# An antibody Fv against a NusA N-terminal domain

The target is a NusA N-terminal domain-containing protein from Coprobacillaceae, possibly a single domain of it. The site takes in an acidic loop, nearby helices and strands, and the C-terminal tail. Every structure and binding outcome here is a computational prediction, not a measurement.

Target sequence: MASNRKFMSALNALCEEKGIEKDVFLEMLKESIAKAYKKNYMVPEANVRVEINEKTGKIRLFEIRTVVDDLEDEDLEVSLDEAHDINPNYQVGDIVETESDVD

Starting Fv: VH: QVQLQQSGAELMKPGASVKISCKATGYKVKASPLEWVKQRPGHGLEWIGEIYPRRGEINYNEKFKGKATFTADTSSNTAYMQLSSLTSEDSAVYYCARRRRLGTNYIDYWGQGTSVTVSS VL: DIKMTQSPSSMYASLGERVTITCKASQDIIKLLSWFQQKPGKSPKTLIYRASKLMDGVPSRFSGSGSGQDYSLTISSLEYEDMGIYYCLQDRALPLTFGSGTKLEIK

Predicted complex (target, then binder):
């Protein structure tokens, strides 16, 4: 927590010093984190969403899959049965986000 | 319910080839990577390689290139491993196992094993 | 290749004892490590994945810990049914590599 706040403070300072738009840099950072995550835990074709809290520097990762009736690609899809373990209201075609607990 | 059912024990002569099957039920073999693992008494577990039919990916442990060949038949939901030019060193129990990528990488289901004995 | 050094190679323990088995990886495996139990005549069974996550149906007396290169499996209170051989596996990089195994026997 404290080291993440120091990181965010340093990032803000660097962006101001170098004239880099913060939003552009944060999107590049999210892309890099997503790419590293997919390399270590999934496949390049996988869909991952990254959030960075700008005040605390906390990073959250979400694996994104489509609910299907007939699972043919576990990196992009989740079965209806597995989706119902998360929320019984899911239907085929729904998008499921599963938060990663990787630190 | 996921199951991996392997073909029965094989008694083989040196120099022959054997083809071990691994039939999946409860999921499509196409959808996930499938691992092949060798176990000899006193040698623990060795990874032979994997096949991921959806991605068209086959990865062999370098030690087993030329020895093992992986295929999958999605219509019968069955994966195969062929072992060629058998020697007594190929006598082992061979497992297939499903590798998951849902949330992380891990093996969740193992086949029951196929014993291959190569007579001298 | 990532080498997994597992210890001890074998051990005896009494019912109710705390048992710890270790695996050391030759490089950082970012918690991509699993533990398997193999009972005599049976196929391996996954106990723990991602270093510390229990598979469904695995008794809570099993736990895993570690990060970086150093990992351990702990049985808090040994039961007779825990006898068997235990293996670790790194799943960060191909080739996948197992530890050499730990044979656990009840005295």
């Amino acid at each position: 927590m404290a080291s993440n706040r120091k990181f965010m403070s340093a990032l803000n300072a660097l962006c101001e010093e170098k004239g880099i738009e913060k939003d552009v840099f944060l999107e590049m950072l999210k892309e890099s984190i997503a790419k590293a995550y997919k390399k270590n835990y999934m496949v390049p074709e996988a869909n991952v969403r990254v959030e960075i809290n700008e005040k605390t520097g906390k990073i959250r990762l979400f694996e994104i899959r489509t609910v299907v009736d007939d699972l043919e690609d576990e990196d992009l899809e989740v079965s209806l049965d597995e989706a119902h373990d998360i929320n019984p209201n899911y239907q085929v075609g729904d998008i499921v986000e599963t938060e990663s607990d990787v630190d | 319910q996921v199951q991996l059912q392997q073909s029965g024990a094989e008694l083989m002569k040196p120099g022959a080839s054997v083809k071990i099957s691994c039939k999946a039920t409860g999921y499509k073999v196409k959808a996930s990577p499938l691992e092949w693992v060798k176990q000899r008494p006193g040698h623990g577990l060795e990874w032979i390689g994997e096949i991921y039919p959806r991605r068209g990916e086959i990865n062999y442990n370098e030690k087993f290139k030329g020895k093992a060949t992986f295929t999958a038949d999605t219509s019968s939901n069955t994966a195969y491993m062929q072992l060629s030019s058998l020697t007594s060193e190929d006598s082992a129990v061979y497992y297939c196992a499903r590798r998951r990528r849902l949330g992380t990488n891990y093996i969740d289901y193992w086949g029951q094993g196929t014993s291959v004995t190569v007579s001298s | 290749d990532i080498k997994m050094t597992q210890s001890p190679s074998s051990m005896y323990a009494s019912l109710g004892e705390r048992v710890t088995i270790t695996c050391k990886a030759s490089q950082d495996i970012i918690k991509l490590l699993s533990w398997f139990q193999q009972k005599p005549g049976k196929s391996p069974k996954t106990l723990i994945y991602r270093a510390s996550k229990l598979m469904d149906g695995v008794p809570s007396r099993f736990s895993g810990s570690g990060s970086g290169q150093d990992y351990s499996l702990t049985i808090s209170s040994l039961e007779y049914e825990d006898m068997g051989i235990y293996y670790c596996l790194q799943d960060r990089a191909l080739p996948l590599t197992f530890g050499s195994g730990t044979k656990l026997e009840i005295k």

HC and LC mark the binder's heavy and light chains, each numbered sequentially. Every mutant is built on and compared with the working design, the best so far.

## CDR-H2 and CDR-H3 at the acidic surface

HC Y52 in CDR-H2 hydrogen-bonds to target D75. Does Y52→K push the predicted affinity up or down?

Down. The mutant has no reliable pose to inspect, but the result suggests that adding positive charge beside an aspartate is not enough at this position.

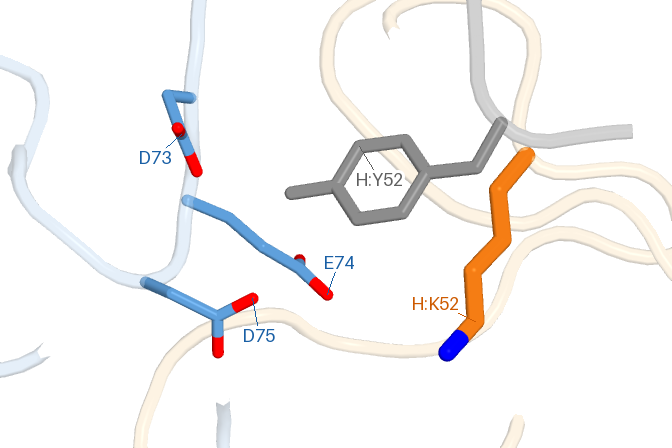
HC Y52→K near target D73, E74 and D75, with the old side chain gray, the new one orange and target residues blue. In every panel, a dashed line is a polar contact in that particular model; only those that persist from model to model count as bonds in the text.

HC G103 in CDR-H3 makes a backbone hydrogen bond to target E63. Suppose G103→N were introduced: what would happen to binding?

It is predicted to improve, and this mutant becomes the working design. The backbone bond persists, and HC R100 now packs against target E74. Asparagine may steady the loop by being less flexible than glycine.

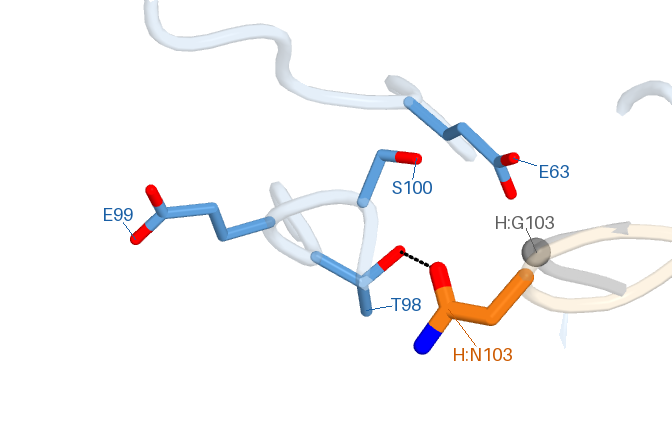
HC G103→N with target E63, T98, E99 and S100.

HC R54 in CDR-H2 lies against and forms a salt bridge with target D73, while HC Y106 in CDR-H3 has no lasting contact. Do R54→S and Y106→I together make the binder stickier?

No, less sticky in the prediction. Serine hydrogen-bonds to the backbone of target E72, and isoleucine finds no partner. The lost salt bridge is a plausible cause, though this mutant cannot separate the substitutions.

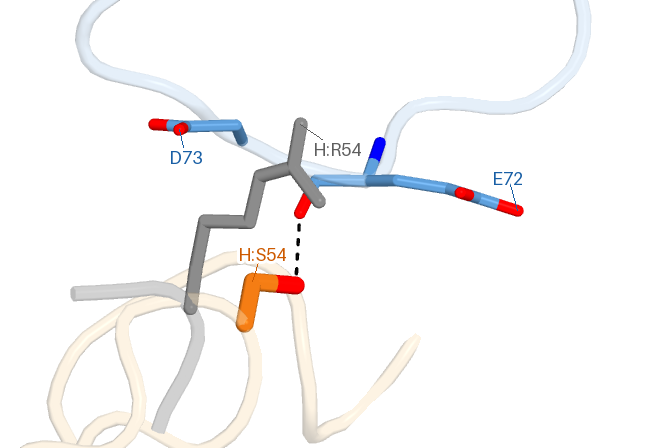
HC R54→S beside target E72 and D73.

HC R101 in CDR-H3 forms a salt bridge with target D75, packs against E74 and D75, and hydrogen-bonds with M42, R65 and E74. Which way does R101→L move affinity?

Sharply down, by prediction, and no dependable pose emerges. Leucine offers neither charge nor side-chain hydrogen bonds, which this polar spot probably needs.

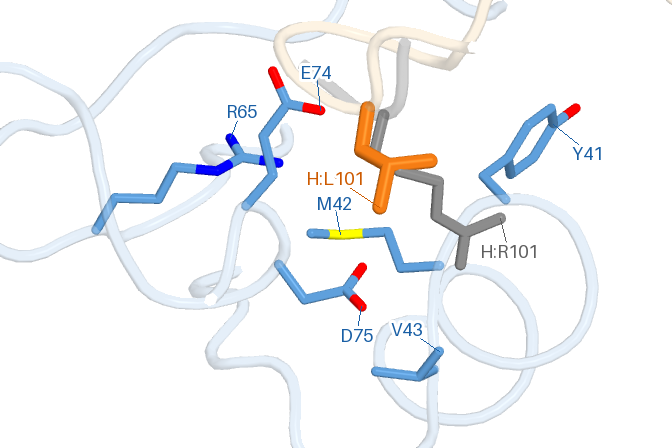
HC R101→L among target Y41, M42, V43, R65, E74 and D75.

Suppose the same arginine, paired with target D75, underwent R101→E instead. What would binding do?

It is expected to weaken greatly, again with no trustworthy pose. Glutamate would face the like charges of target E74 and D75. Since neutral leucine also fares badly, losing arginine may matter more than any repulsion.

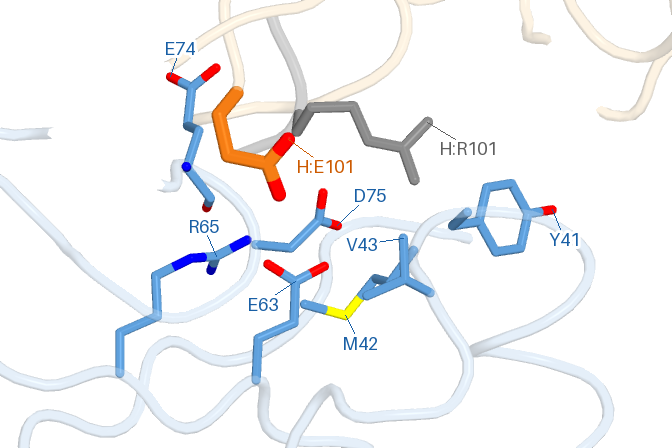
HC R101→E laid onto the earlier design's pose, with target Y41, M42, V43, E63, R65, E74 and D75.

Does R54→N, at the HC arginine that bridges to target D73, make the binder stickier?

No, it is modelled as less sticky, and its placement is uncertain. Asparagine is polar, but probably too short and lacking the charge to stand in for arginine.

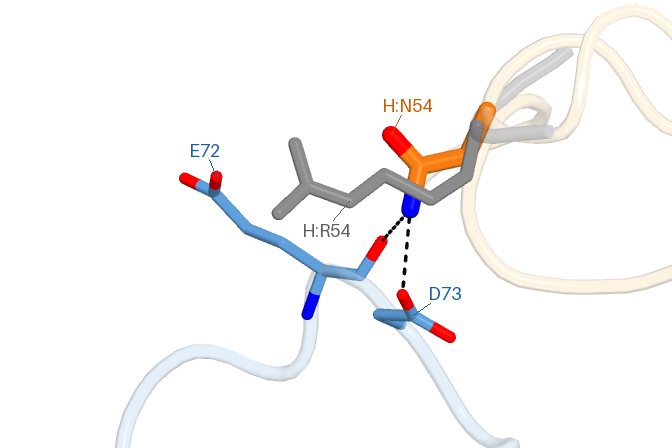
HC R54→N near target E72 and D73.

HC Y52 and R54 engage target D75 and D73, respectively. Do Y52→E and R54→K together push affinity up or down?

Neither direction, the prediction suggests, so the working design stays. Glutamate sits close to the like-charged target D75, lysine touches D73 without a salt bridge, and HC R101 loses some contacts. These changes look unfavorable and do not explain the even result.

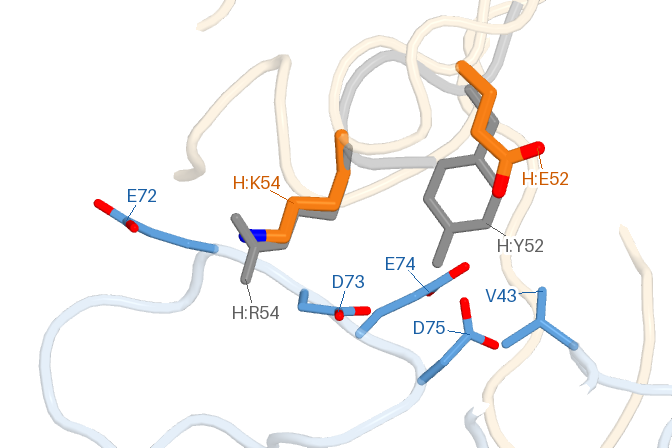
HC Y52→E and R54→K with target V43, E72, D73, E74 and D75.

In CDR-H3, HC R100 forms salt bridges with target E74 and E82, and HC L102 rests on target R65. What would happen with both R100→K and L102→F?

Binding is predicted to improve, and both are carried forward. Lysine keeps only the E82 bridge, while phenylalanine packs against target R65, E74, V78, E82, I86 and T98. The ring's broader reach may outweigh the lost bonds, including HC N103's to target E63, but neither substitution is tested alone.

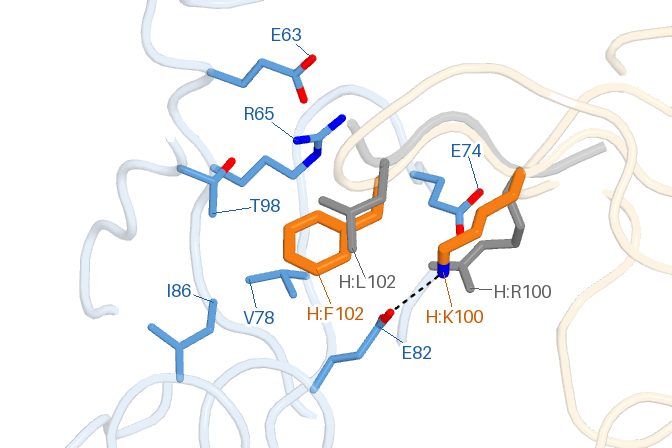
HC R100→K and L102→F with target E63, R65, E74, V78, E82, I86 and T98.

## The light chain and the base of CDR-H3

LC L32 in CDR-L1 packs against target Y41. Does L32→Y make the binder stickier?

No, predicted binding weakens. Tyrosine still meets Y41, but LC K31 loses its salt bridge to target D103 and LC R50 leaves target V102. The larger ring may nudge the light chain off the tail, despite new HC bonds to the acidic loop.

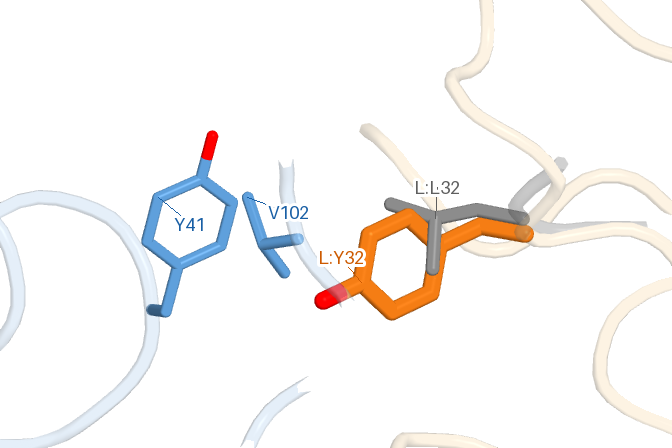
LC L32→Y with target Y41 and V102, the old binder laid onto the new pose.

LC K53 in CDR-L2 forms a salt bridge with target D101. Does K53→H raise or lower affinity?

It lowers the computed affinity. Histidine only grazes D101. Being shorter and mostly uncharged at neutral pH, it is probably a poor partner for the aspartate.

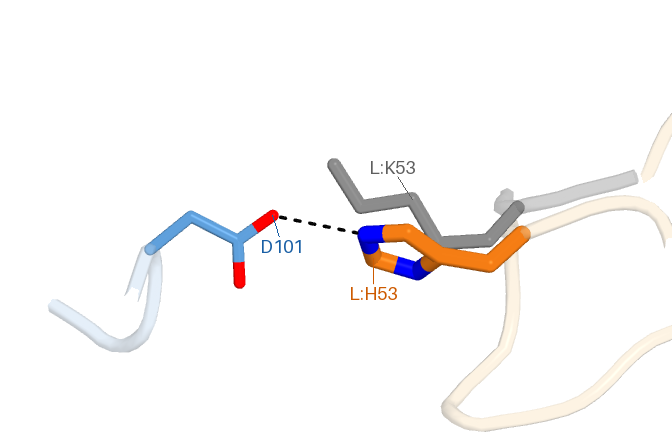
LC K53→H beside target D101.

HC I107 in CDR-H3 makes no consistent contact with the target. Suppose I107→K were introduced: how would binding respond?

It would likely improve, by prediction, and lysine joins the working design. It makes no steady contact either. Elsewhere, HC S32 bonds to target E74, HC R55 bridges to D75 and HC F102 reaches Y41, while HC K30 and K100 lose salt bridges. The effect may be indirect, through loop shape or general attraction to an acidic target.

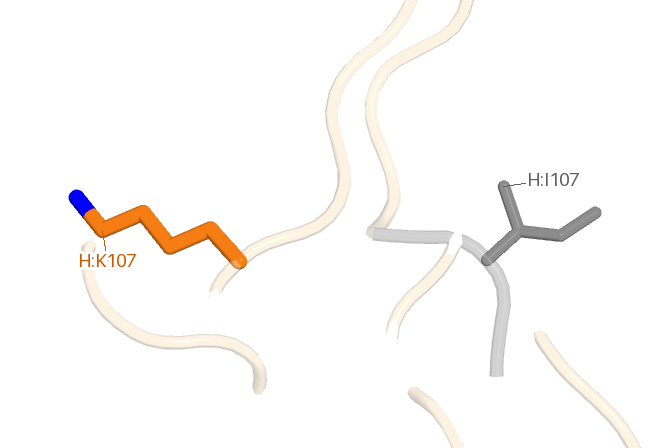
HC I107→K, the old binder laid onto the new pose, with no target residue close enough to draw.

LC I30 in CDR-L1 now lies against target Y41. Does I30→V make the binder stickier?

No, less sticky in the model. Valine hardly reaches Y41, suggesting that isoleucine's extra carbon helps cover the ring. New CDR-H3 contacts apparently do not compensate.

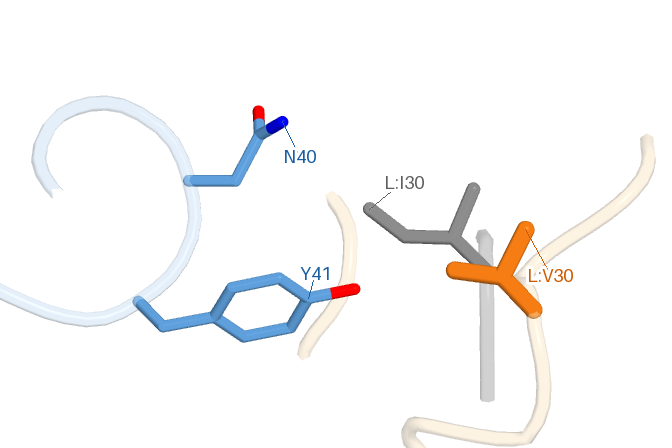
LC I30→V near target N40 and Y41.

## CDR-H1, CDR-H2 and CDR-L2

HC R54 still pairs with target D73. Does R54→S, this time alone, push affinity up or down?

Far down, in the prediction. Serine again bonds to the backbone of target E72, and HC K30 takes over from HC K28 against that residue. With no second substitution, the drop traces to position 54, probably through the loss of a long, positive side chain at D73.

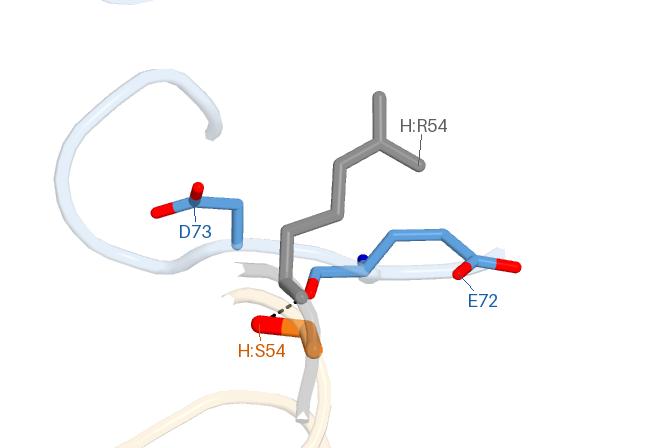
HC R54→S with target E72 and D73.

HC L34 in CDR-H1 has no regular contact with the target. What would L34→M do to binding?

Little change is predicted, and leucine stays. Methionine also keeps clear of the target, so this similar hydrophobic side chain seems simply to be tolerated.

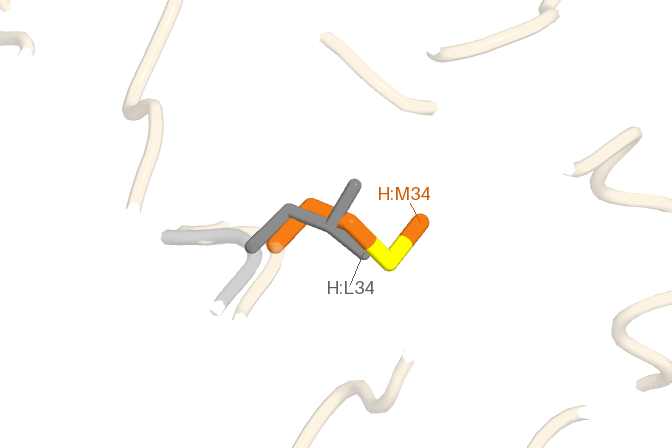
HC L34→M, with no target residue near enough to draw.

HC Y52 now both hydrogen-bonds to and packs against target D75. Does Y52→L make the binder stickier?

No, computed binding is weaker. Leucine makes no steady contact, and HC R55 stops packing on target E45. Tyrosine's reach and hydroxyl probably suit D75, although the even result with Y52→E and R54→K shows it is not indispensable in every setting.

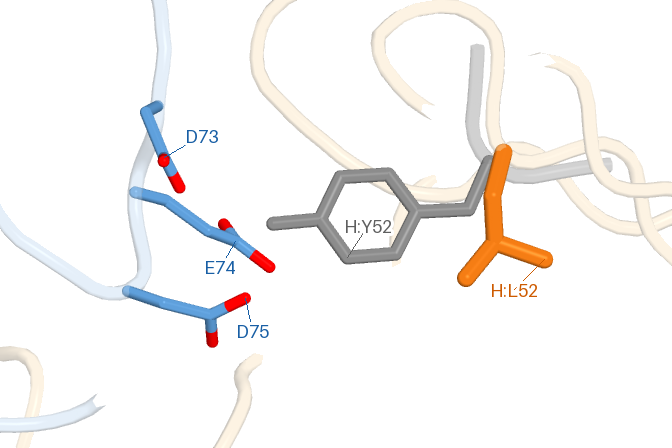
HC Y52→L near target D73, E74 and D75.

HC Y52 holds target D75, and LC R50 in CDR-L2 forms a salt bridge with target D101. Which way do HC Y52→H and LC R50→L together move affinity?

Steeply down, by prediction. Histidine loses touch with the target, and leucine rests on target D101 and V102 without a charge to offer. Giving up polar contacts on both chains may explain the drop, but each substitution's share is unknown.

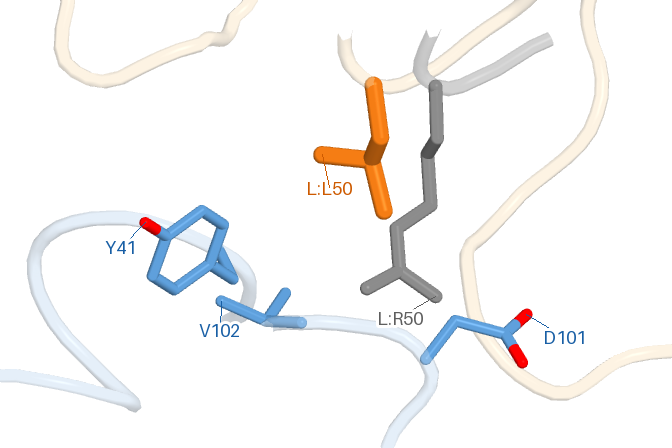
LC R50→L with target Y41, D101 and V102.

HC A31 in CDR-H1 packs against target L71 and E72 and shares a backbone hydrogen bond with E74. Suppose A31→M were introduced: what would happen to binding?

It is expected to weaken greatly. Methionine keeps those contacts, but HC S32 loses its hydrogen bond to target E74 and HC R54 its salt bridge to D73. The extra bulk may shift these neighbors out of position.

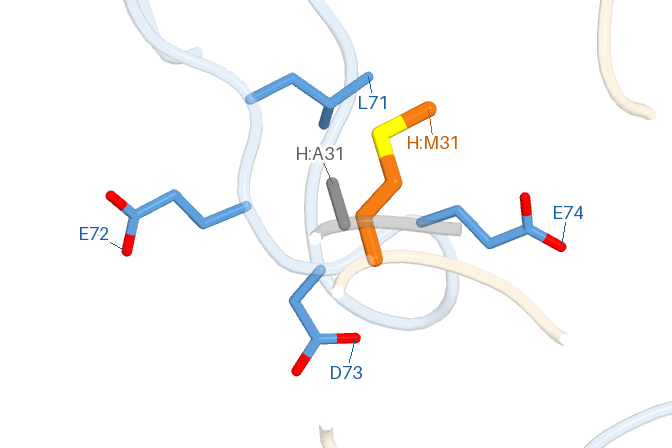
HC A31→M against target L71, E72, D73 and E74.

## The whole interface

The best design carries HC R100→K, L102→F, G103→N and I107→K, all in CDR-H3. Its predicted binding is far better than the starting Fv's, with moderate confidence in the modelled interface.

Final Fv: VH: QVQLQQSGAELMKPGASVKISCKATGYKVKASPLEWVKQRPGHGLEWIGEIYPRRGEINYNEKFKGKATFTADTSSNTAYMQLSSLTSEDSAVYYCARRKRFNTNYKDYWGQGTSVTVSS VL: DIKMTQSPSSMYASLGERVTITCKASQDIIKLLSWFQQKPGKSPKTLIYRASKLMDGVPSRFSGSGSGQDYSLTISSLEYEDMGIYYCLQDRALPLTFGSGTKLEIK

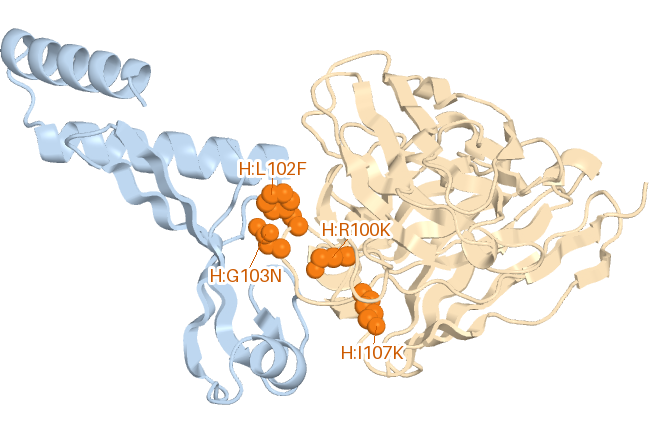
The final complex, with the target pale blue, the binder pale orange and side chains that differ from the start as orange spheres.

What does this target want from a binder?

The predictions chiefly favor long, positive side chains placed against its acids: HC R101 at target E74 and D75, HC R54 at D73, and LC K53 at D101. HC K28, HC R55 and LC R50 add further salt bridges, though none is tested alone. Charge does not help everywhere, since HC 52 does better with tyrosine than lysine.

Around target Y41, the models favor fitted hydrophobic side chains: LC I30, LC L32 and, with less direct evidence, HC F102, which ends up against target Y37, Y41 and V102. They also favor a small residue at HC 31, asparagine at HC 103 against target E63 and T98, and lysine at HC 107 despite its lack of direct contact.

They argue against removing the positive charge at HC 54, HC 101 or LC 53, adding bulk at HC 31 or LC 32, and shortening LC 30.